Scientist: How does a nanobody grip a site where flexible, greasy methionines lie beside polar loops? The target is the N,N'-diacetylchitobiose-specific enzyme IIB component of PTS.

Its sequence is: MKKIMLCCSAGMSTSLLVKKMIAEAEQRGLPVEINAFGVAEFDRQVGHYQVVLLGPQVKYMQKDLQKQADKYGIRVEPINMMDYGMQKGGAVLDFALSLIDNKN

The starting nanobody is: QVQLQESGGGLVQAGGSLRLSCTTSGRTDLILILSWFRQAPGEEREFVGIIDVRSGSTYYADSVKGRFTISRDNAKNTFYLQMNSLKTEDTAVYYCAALASDSDDPLVVYSYWGQGTQVTVSS

Structure prediction before any mutation:
Amino acid sequence: MKKIMLCCSAGMSTSLLVKKMIAEAEQRGLPVEINAFGVAEFDRQVGHYQVVLLGPQVKYMQKDLQKQADKYGIRVEPINMMDYGMQKGGAVLDFALSLIDNKN
Amino acid sequence: QVQLQESGGGLVQAGGSLRLSCTTSGRTDLILILSWFRQAPGEEREFVGIIDVRSGSTYYADSVKGRFTISRDNAKNTFYLQMNSLKTEDTAVYYCAALASDSDDPLVVYSYWGQGTQVTVSS
């Protein structure tokens, strides 16, 4: 099962992009866990996931968040702004999966 | 905060052209993405096109690709939607929407919306 975290400015359990990513994974028959959290929960949550994708509002924090994630060996990468703005769940899912596969 | 106002809508014959404006005000330096949407009566809102404000990169829905172009006039704080070769199916209320760096509601992709401008394409 692939475990993907999205990080946003506010702590919400449900996001529109997460819903679209899950719908795409279900259509492909891929077992995934995808959740979104606010940056305030990052430290508590990051170790449970294989990759973290950053929303555009928290992209400026990538360097600092990556330092926190390095102790778990987890990549922290910003979501492509065009994919985010268009809510392309499949493209964002592909990006997350490529980061998980390439890291290993 | 960011404020958006569309203008330039109206009645146009099929095959014609129209240019919509999205005038931005307030903290316009916070805008990361500007998108155009449209909604016909009884239908869900449809994505039209998007511009990454910093890079200038654009992307368009297949239904308008090659006919519509997004541009920007920084001196006027205005984005444009140039609509060419208009069809009756382009009839809708058109909205501009902004994703800004101060947006913090993860249930809402675009925190700032204009009130819309009507475009009617007659046959």

Colleague: It has to cover nonpolar surface without stranding polar groups. Every structure and binding effect here is inferred by computation, not observed. Numbering runs sequentially along each chain, without an antibody scheme, and each design is compared with the incumbent, the best so far.

Scientist: What does p.Ile50Trp/p.Asp52Lys do in the binder's CDR2?

Colleague: It is predicted to bind worse. Ile50 starts against target Met82, Gly85 and Met86, while Asp52 only grazes Met81 and Met82. The variant cannot be placed reliably, and the effects of added bulk and reversed charge are entangled.

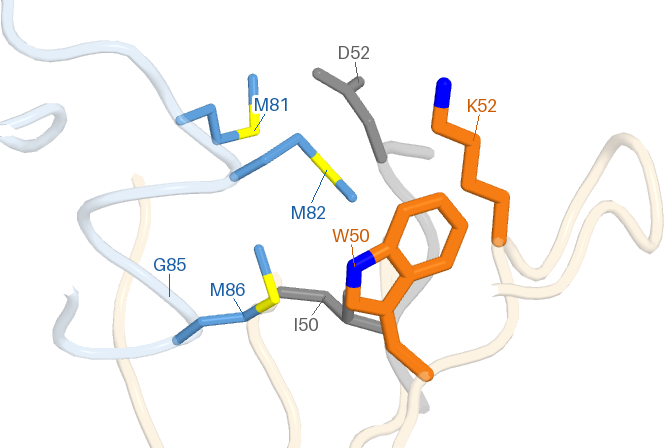
The p.Ile50Trp/p.Asp52Lys replacements near target Met81, Met82, Gly85 and Met86, with old side chains gray, new ones orange and target residues blue. Here and below, any dashes link polar atoms that lie close in one sampled model; only those that persist from model to model count as bonds in the text.

Scientist: And p.Ile50Val?

Colleague: Predicted binding is worse, with no dependable arrangement for the complex. Valine keeps the branching but is a carbon shorter, so it may underfill the space over target Gly85.

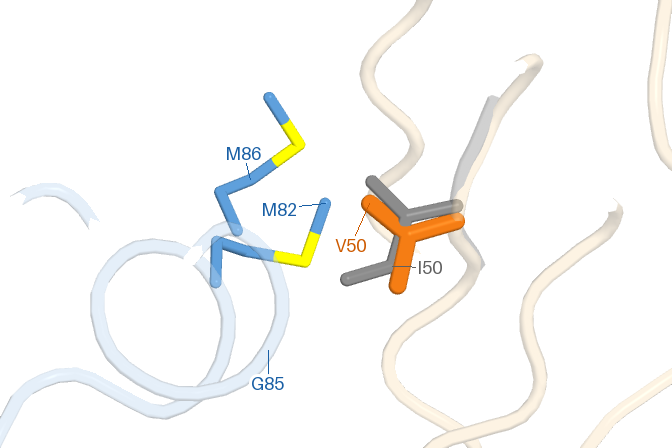
Replacement p.Ile50Val beside target Met82, Gly85 and Met86.

Scientist: What about p.Leu32Ile/p.Ile50Ala?

Colleague: This pair is also predicted to bind worse. Leu32, in CDR1, originally rests on target Pro56 and Met81; the new contacts are uncertain. Alanine plausibly leaves a gap at position 50, though either replacement could contribute.

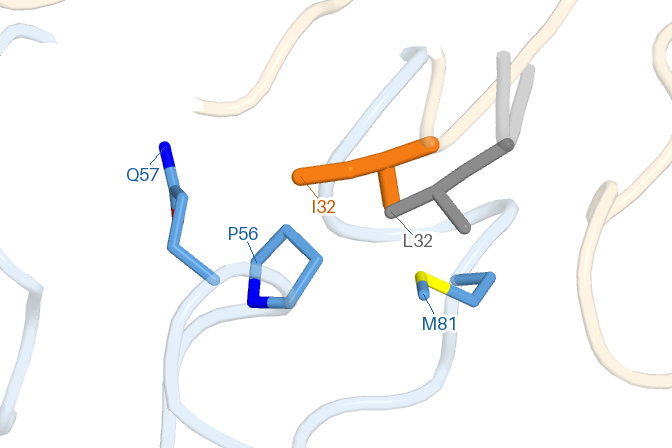
Replacement p.Leu32Ile with target Pro56, Gln57 and Met81.

Scientist: How does p.Leu32Phe/p.Leu107Asn fare?

Colleague: It is predicted to bind about equally, so the start remains the incumbent. Phe32 covers target Pro56 and Met81 as leucine does. In CDR3, Leu107 skims target Thr14 and Ser15 and Asn107 skims Leu16, so little contact seems at stake.

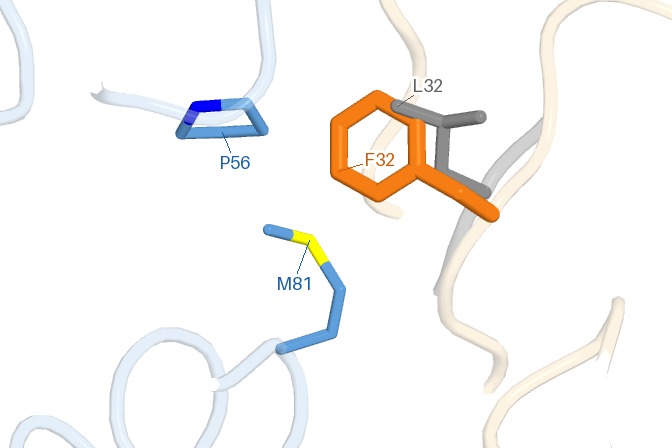
Replacement p.Leu32Phe beside target Pro56 and Met81.

Scientist: What happens with p.Val109Glu in CDR3?

Colleague: The design is predicted to bind worse. Val109 lies against target Tyr84 and Gln87, where a carboxylate might shed water without compensation. That is an inference, since the variant has no trustworthy placement.

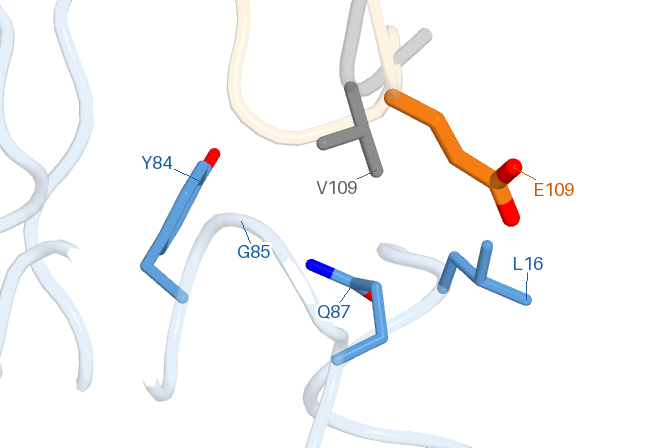
Replacement p.Val109Glu, overlaid on the earlier pose, with target Leu16, Tyr84, Gly85 and Gln87.

Scientist: And p.Ile50Trp alone?

Colleague: It is predicted to bind worse, even with Asp52 retained. No convincing complex emerges. The indole may be too large for the space at target Met82, Gly85 and Met86; together with valine, it suggests a narrow size preference.

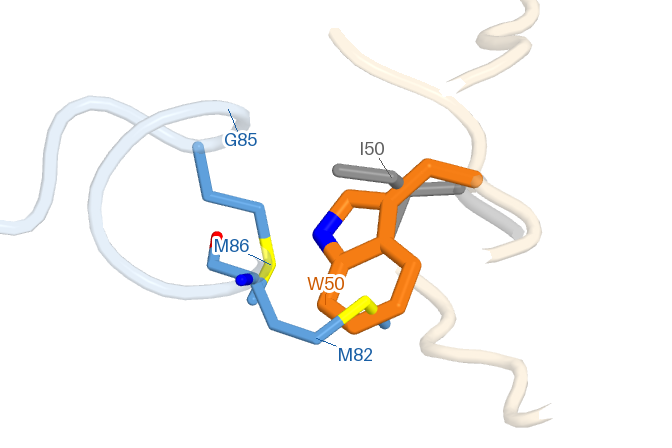
Replacement p.Ile50Trp, overlaid on the earlier pose, with target Met82, Gly85 and Met86.

Scientist: What does p.Ser57Met do?

Colleague: Predicted binding is essentially unchanged, and the incumbent stays. Either side chain at this CDR2 position merely brushes target Met82, so the extra nonpolar surface apparently goes unused.

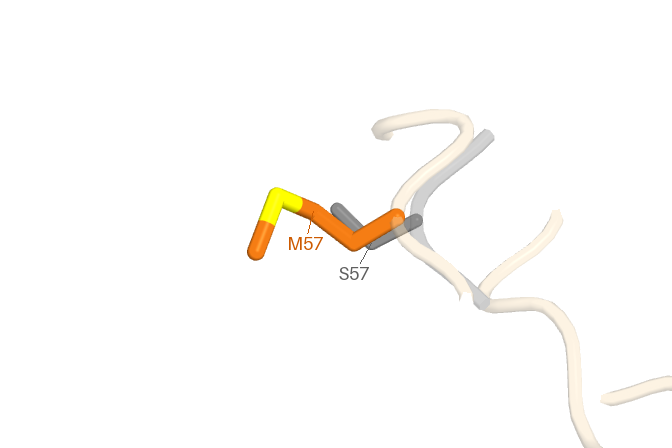
Replacement p.Ser57Met, with no target residue near enough to draw.

Scientist: How about p.Tyr59Gln, also in CDR2?

Colleague: It is predicted to bind better and becomes the incumbent. Tyr59 contacts target Met86 and hydrogen-bonds to Lys88. Gln59 keeps both interactions and also reaches Met82, perhaps because a slender, flexible amide fits beside the methionines more easily than a ring.

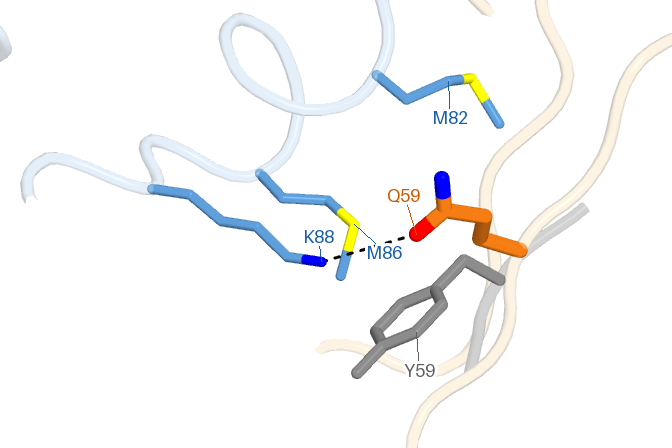
Replacement p.Tyr59Gln with target Met82, Met86 and Lys88.

Scientist: From there, what about p.Gln59Trp/p.Pro106Met?

Colleague: That is predicted to bind worse. Trp59 retains target Met82 but loses Met86 and the Lys88 hydrogen bond. In CDR3, Met106 trades proline's contact with target Met12 for Cys8, Ser15 and a backbone hydrogen bond with Leu16. The losses at 59 may outweigh this, but neither replacement is isolated.

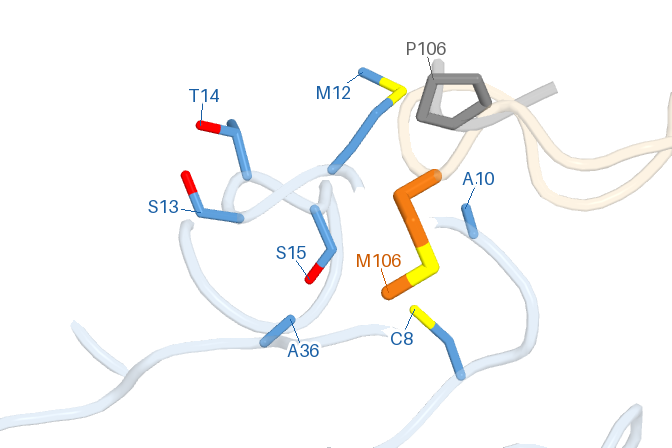
Replacement p.Pro106Met near target residues including Cys8, Met12 and Ser15.

Scientist: And p.Leu32Thr/p.Ser101Gly?

Colleague: Binding is predicted to be worse. Leu32 sits on target Pro56, whereas Thr32 meets Gln57. Position 101, in CDR3, grazes Gln57 either way. Reduced nonpolar cover or a floppier loop could be responsible.

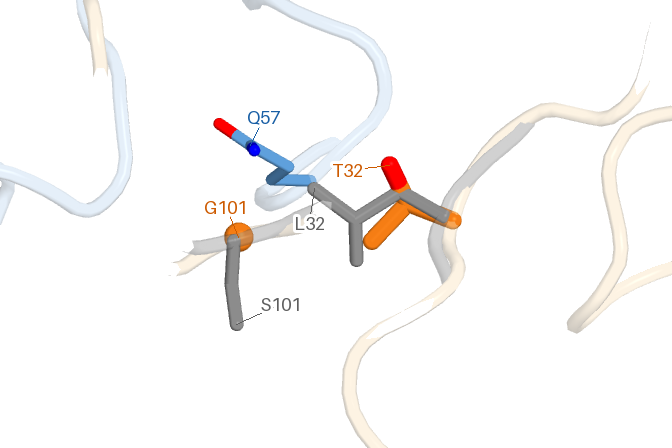
Replacements p.Leu32Thr/p.Ser101Gly near target Gln57, with the old binder overlaid on the new pose.

Scientist: What comes of p.Ser103His/p.Tyr110Leu in CDR3?

Colleague: It is predicted to bind worse, and it docks differently. Tyr110 lies on target Gly85 and hydrogen-bonds to its backbone; leucine's side chain cannot make that bond and only skims Gln57. His103 loses serine's faint touch on Gln57. Removing the tyrosine may release an anchor.

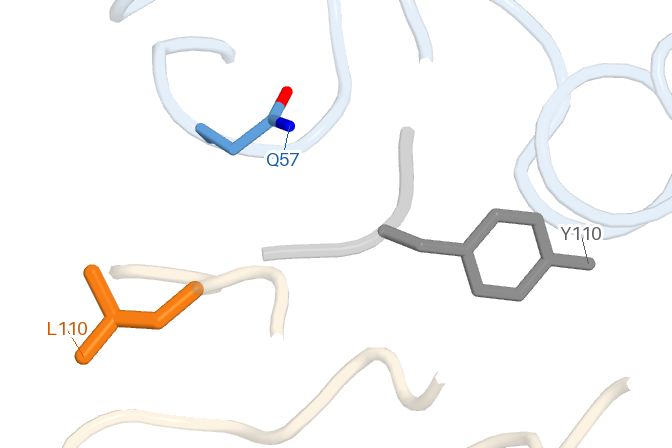
Replacement p.Tyr110Leu near target Gln57, with the old binder overlaid on the new pose.

Scientist: What about p.Ser101Leu?

Colleague: This design is predicted to bind better, so Leu101 joins Gln59 in the incumbent. Serine brushes target Gln57, and leucine brushes Pro56 and Gln57. Such marginal contacts do not explain the gain.

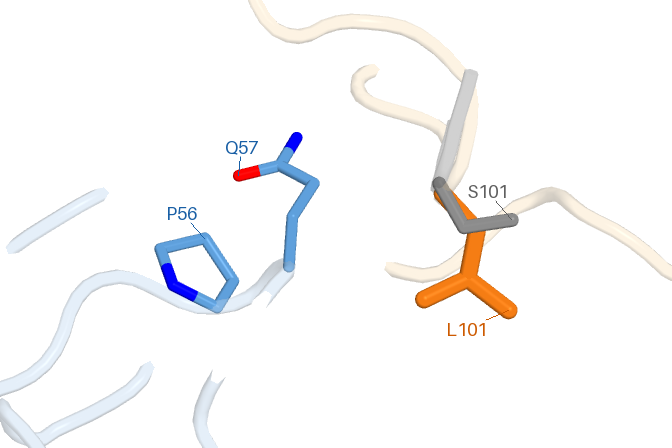
Replacement p.Ser101Leu beside target Pro56 and Gln57.

Scientist: How does p.Ser103Ala/p.Tyr110Lys compare?

Colleague: It is predicted to bind far worse. In this incumbent, Ser103's backbone hydrogen-bonds to target Gln57. The variant shifts position, leaving Ala103 without a stable partner and Lys110 just reaching Gln57, away from Gly85. A flexible, charged chain probably substitutes poorly for tyrosine's ring and hydroxyl.

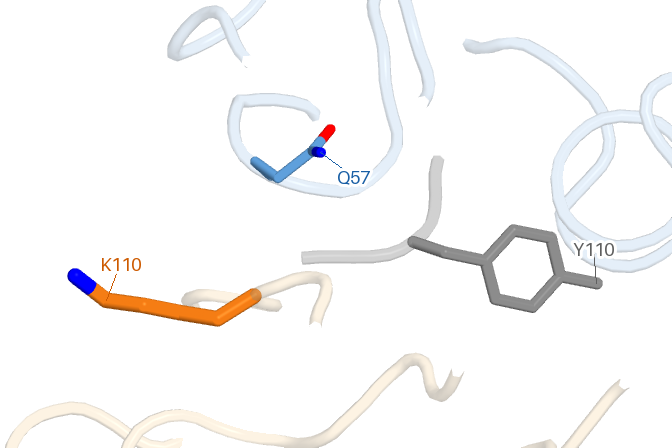
Replacement p.Tyr110Lys near target Gln57, with the old binder overlaid on the new pose.

Scientist: And p.Gln59Tyr?

Colleague: The reversion is predicted to bind worse. Tyrosine keeps target Met86 but gives up Met82 and the Lys88 hydrogen bond. Elsewhere, binder Leu32 gains target Met81, while binder Leu107 loses Thr14. The preference for glutamine thus holds with Leu101 present.

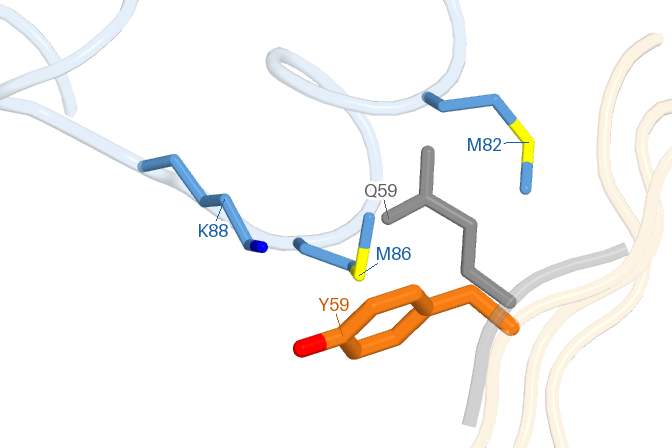
Replacement p.Gln59Tyr with target Met82, Met86 and Lys88.

Scientist: What does p.Ile33Leu/p.Ser103Ala do?

Colleague: It is predicted to bind better, and both replacements enter the incumbent. Leu33, in CDR1, rests on target Met81 as isoleucine does. Ala103 keeps the hydrogen bond to target Gln57, which uses the binder's backbone and needs no hydroxyl. Neighboring Asp104 now settles against target Ser9 and Gln57 and hydrogen-bonds to Ser9's backbone. CDR3 may be seated more snugly, though neither replacement can take sole credit.

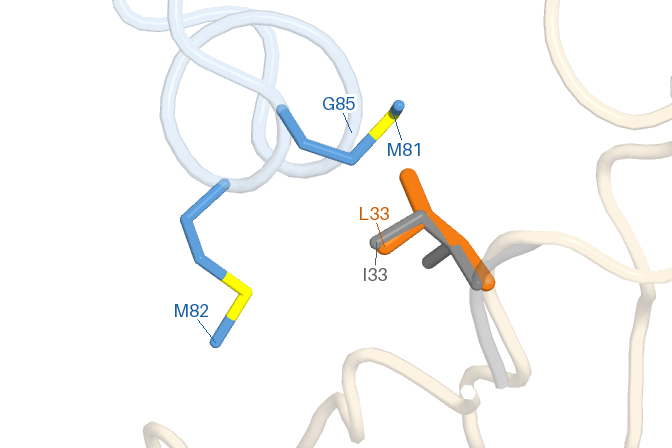
Replacement p.Ile33Leu beside target Met81, Met82 and Gly85.

Scientist: What about p.Leu33Ala?

Colleague: Predicted binding is worse. Alanine still meets target Met81, and binder Leu32, Asp52 and Leu101 gain contact with Pro56, Met81 and Gln57, respectively. However, binder Asp104 loses its Ser9 backbone bond and Gln57 contact, and Leu107 leaves target Thr14. A smaller residue here may let the binder resettle at CDR3's expense.

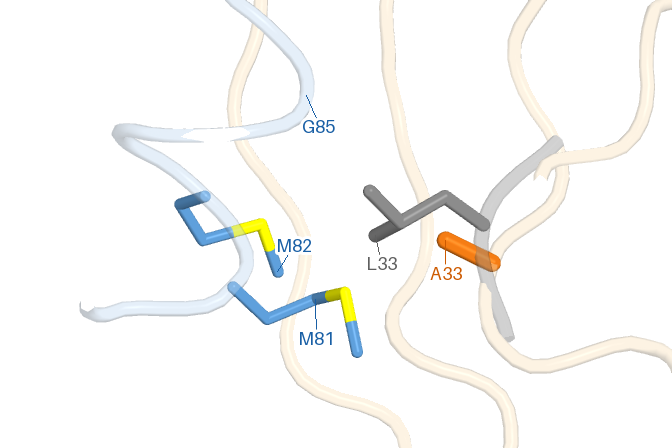
Replacement p.Leu33Ala beside target Met81, Met82 and Gly85.

Scientist: And p.Leu33Met/p.Asp52Tyr?

Colleague: That pair is predicted to bind far worse. Met33 reaches target Met82 as well as Met81, Tyr52 presses on Met81 where aspartate only grazes, and Pro106 gains target Met12. Yet binder Leu99, Leu107 and Val109 lose Pro56, Thr14 and Leu16, respectively. Extra bulk over the methionines may lever parts of CDR3 away.

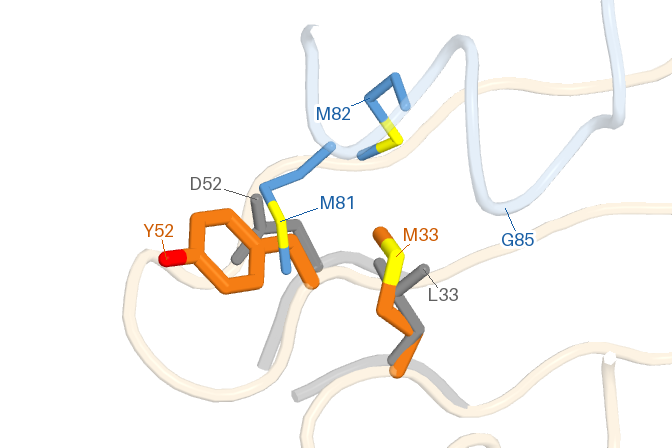
Replacements p.Leu33Met/p.Asp52Tyr with target Met81, Met82 and Gly85.

Scientist: How does p.Leu33Gln/p.Tyr110Phe fare?

Colleague: It is predicted to bind far worse, in an altered orientation. Gln33 stays on target Met81 and adds a hydrogen bond to its backbone. Phe110 loses target Gly85 and only skims Gln57. Since phenylalanine lacks just the hydroxyl, that group looks important, although Gln33 may share the blame.

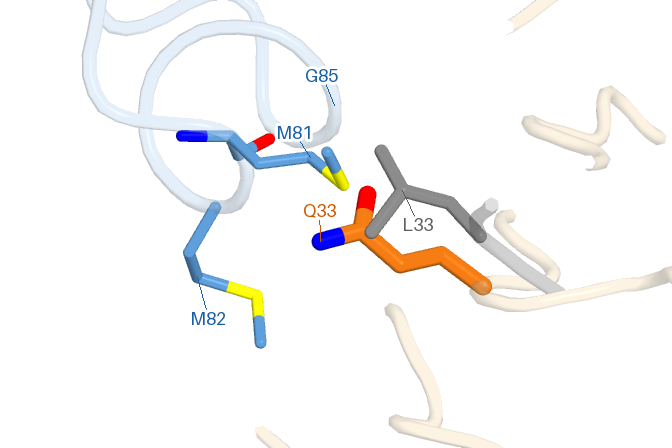
Replacement p.Leu33Gln beside target Met81, Met82 and Gly85.

Scientist: What happens with p.Thr58Met/p.Pro106Asn?

Colleague: The design is predicted to bind worse and sits differently. Thr58, in CDR2, hardly meets target Met82, but Pro106 lies on Ser15 and shares a backbone hydrogen bond with Leu16. Neither new residue holds a consistent contact. Proline's rigidity may help shape CDR3, though it is never replaced alone.

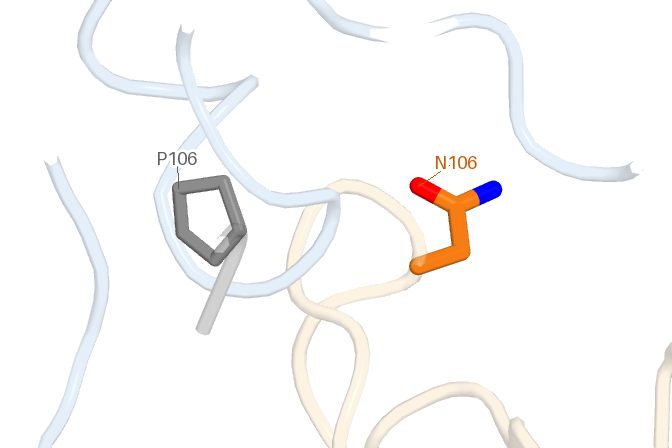
Replacement p.Pro106Asn, with the old binder overlaid on the new pose and no target residue near enough to draw.

Scientist: Which design is best overall?

Colleague: The one carrying p.Ile33Leu/p.Tyr59Gln/p.Ser101Leu/p.Ser103Ala. It is predicted to bind far better than the start, with a confidently modelled interface.

Its sequence is: QVQLQESGGGLVQAGGSLRLSCTTSGRTDLILLLSWFRQAPGEEREFVGIIDVRSGSTQYADSVKGRFTISRDNAKNTFYLQMNSLKTEDTAVYYCAALALDADDPLVVYSYWGQGTQVTVSS

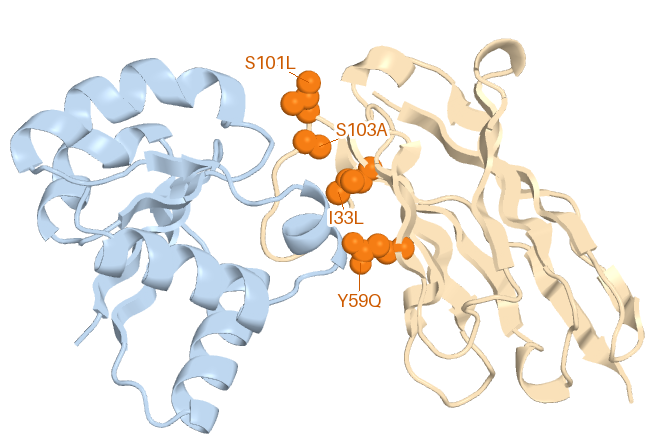
The whole final complex, with the target pale blue, the binder pale orange and side chains that differ from the start as orange spheres.

Scientist: So what does this target want from a binder?

Colleague: The predictions favor closely fitted nonpolar side chains over its methionines: binder Leu33 on Met81, Ile50 across Met82, Gly85 and Met86, and framework Phe47 on Met86. Beside them they favor a slim polar residue, Gln59, that touches methionines while hydrogen-bonding to target Lys88.

In CDR3, they favor Tyr110's ring and hydroxyl at target Gly85, Pro106 at Ser15 and Leu16, and nonpolar Val109 against Leu16 and Gln87. Binder Leu99 and Leu107 cover target Pro56, Tyr84 and Thr14, the backbones of Ala100 and Ala103 bond to Gln57, and Asp104 bonds to Ser9. Leucine is preferred at 101 for reasons the contacts leave open.

They argue against shrinking or enlarging Ile50, cutting position 33 down to alanine, and placing glutamate at 109. From paired replacements only, they also discourage removing Tyr110 or Pro106 and crowding positions 33 and 52. Extra contact with the methionines appears worthwhile only while CDR3 stays seated.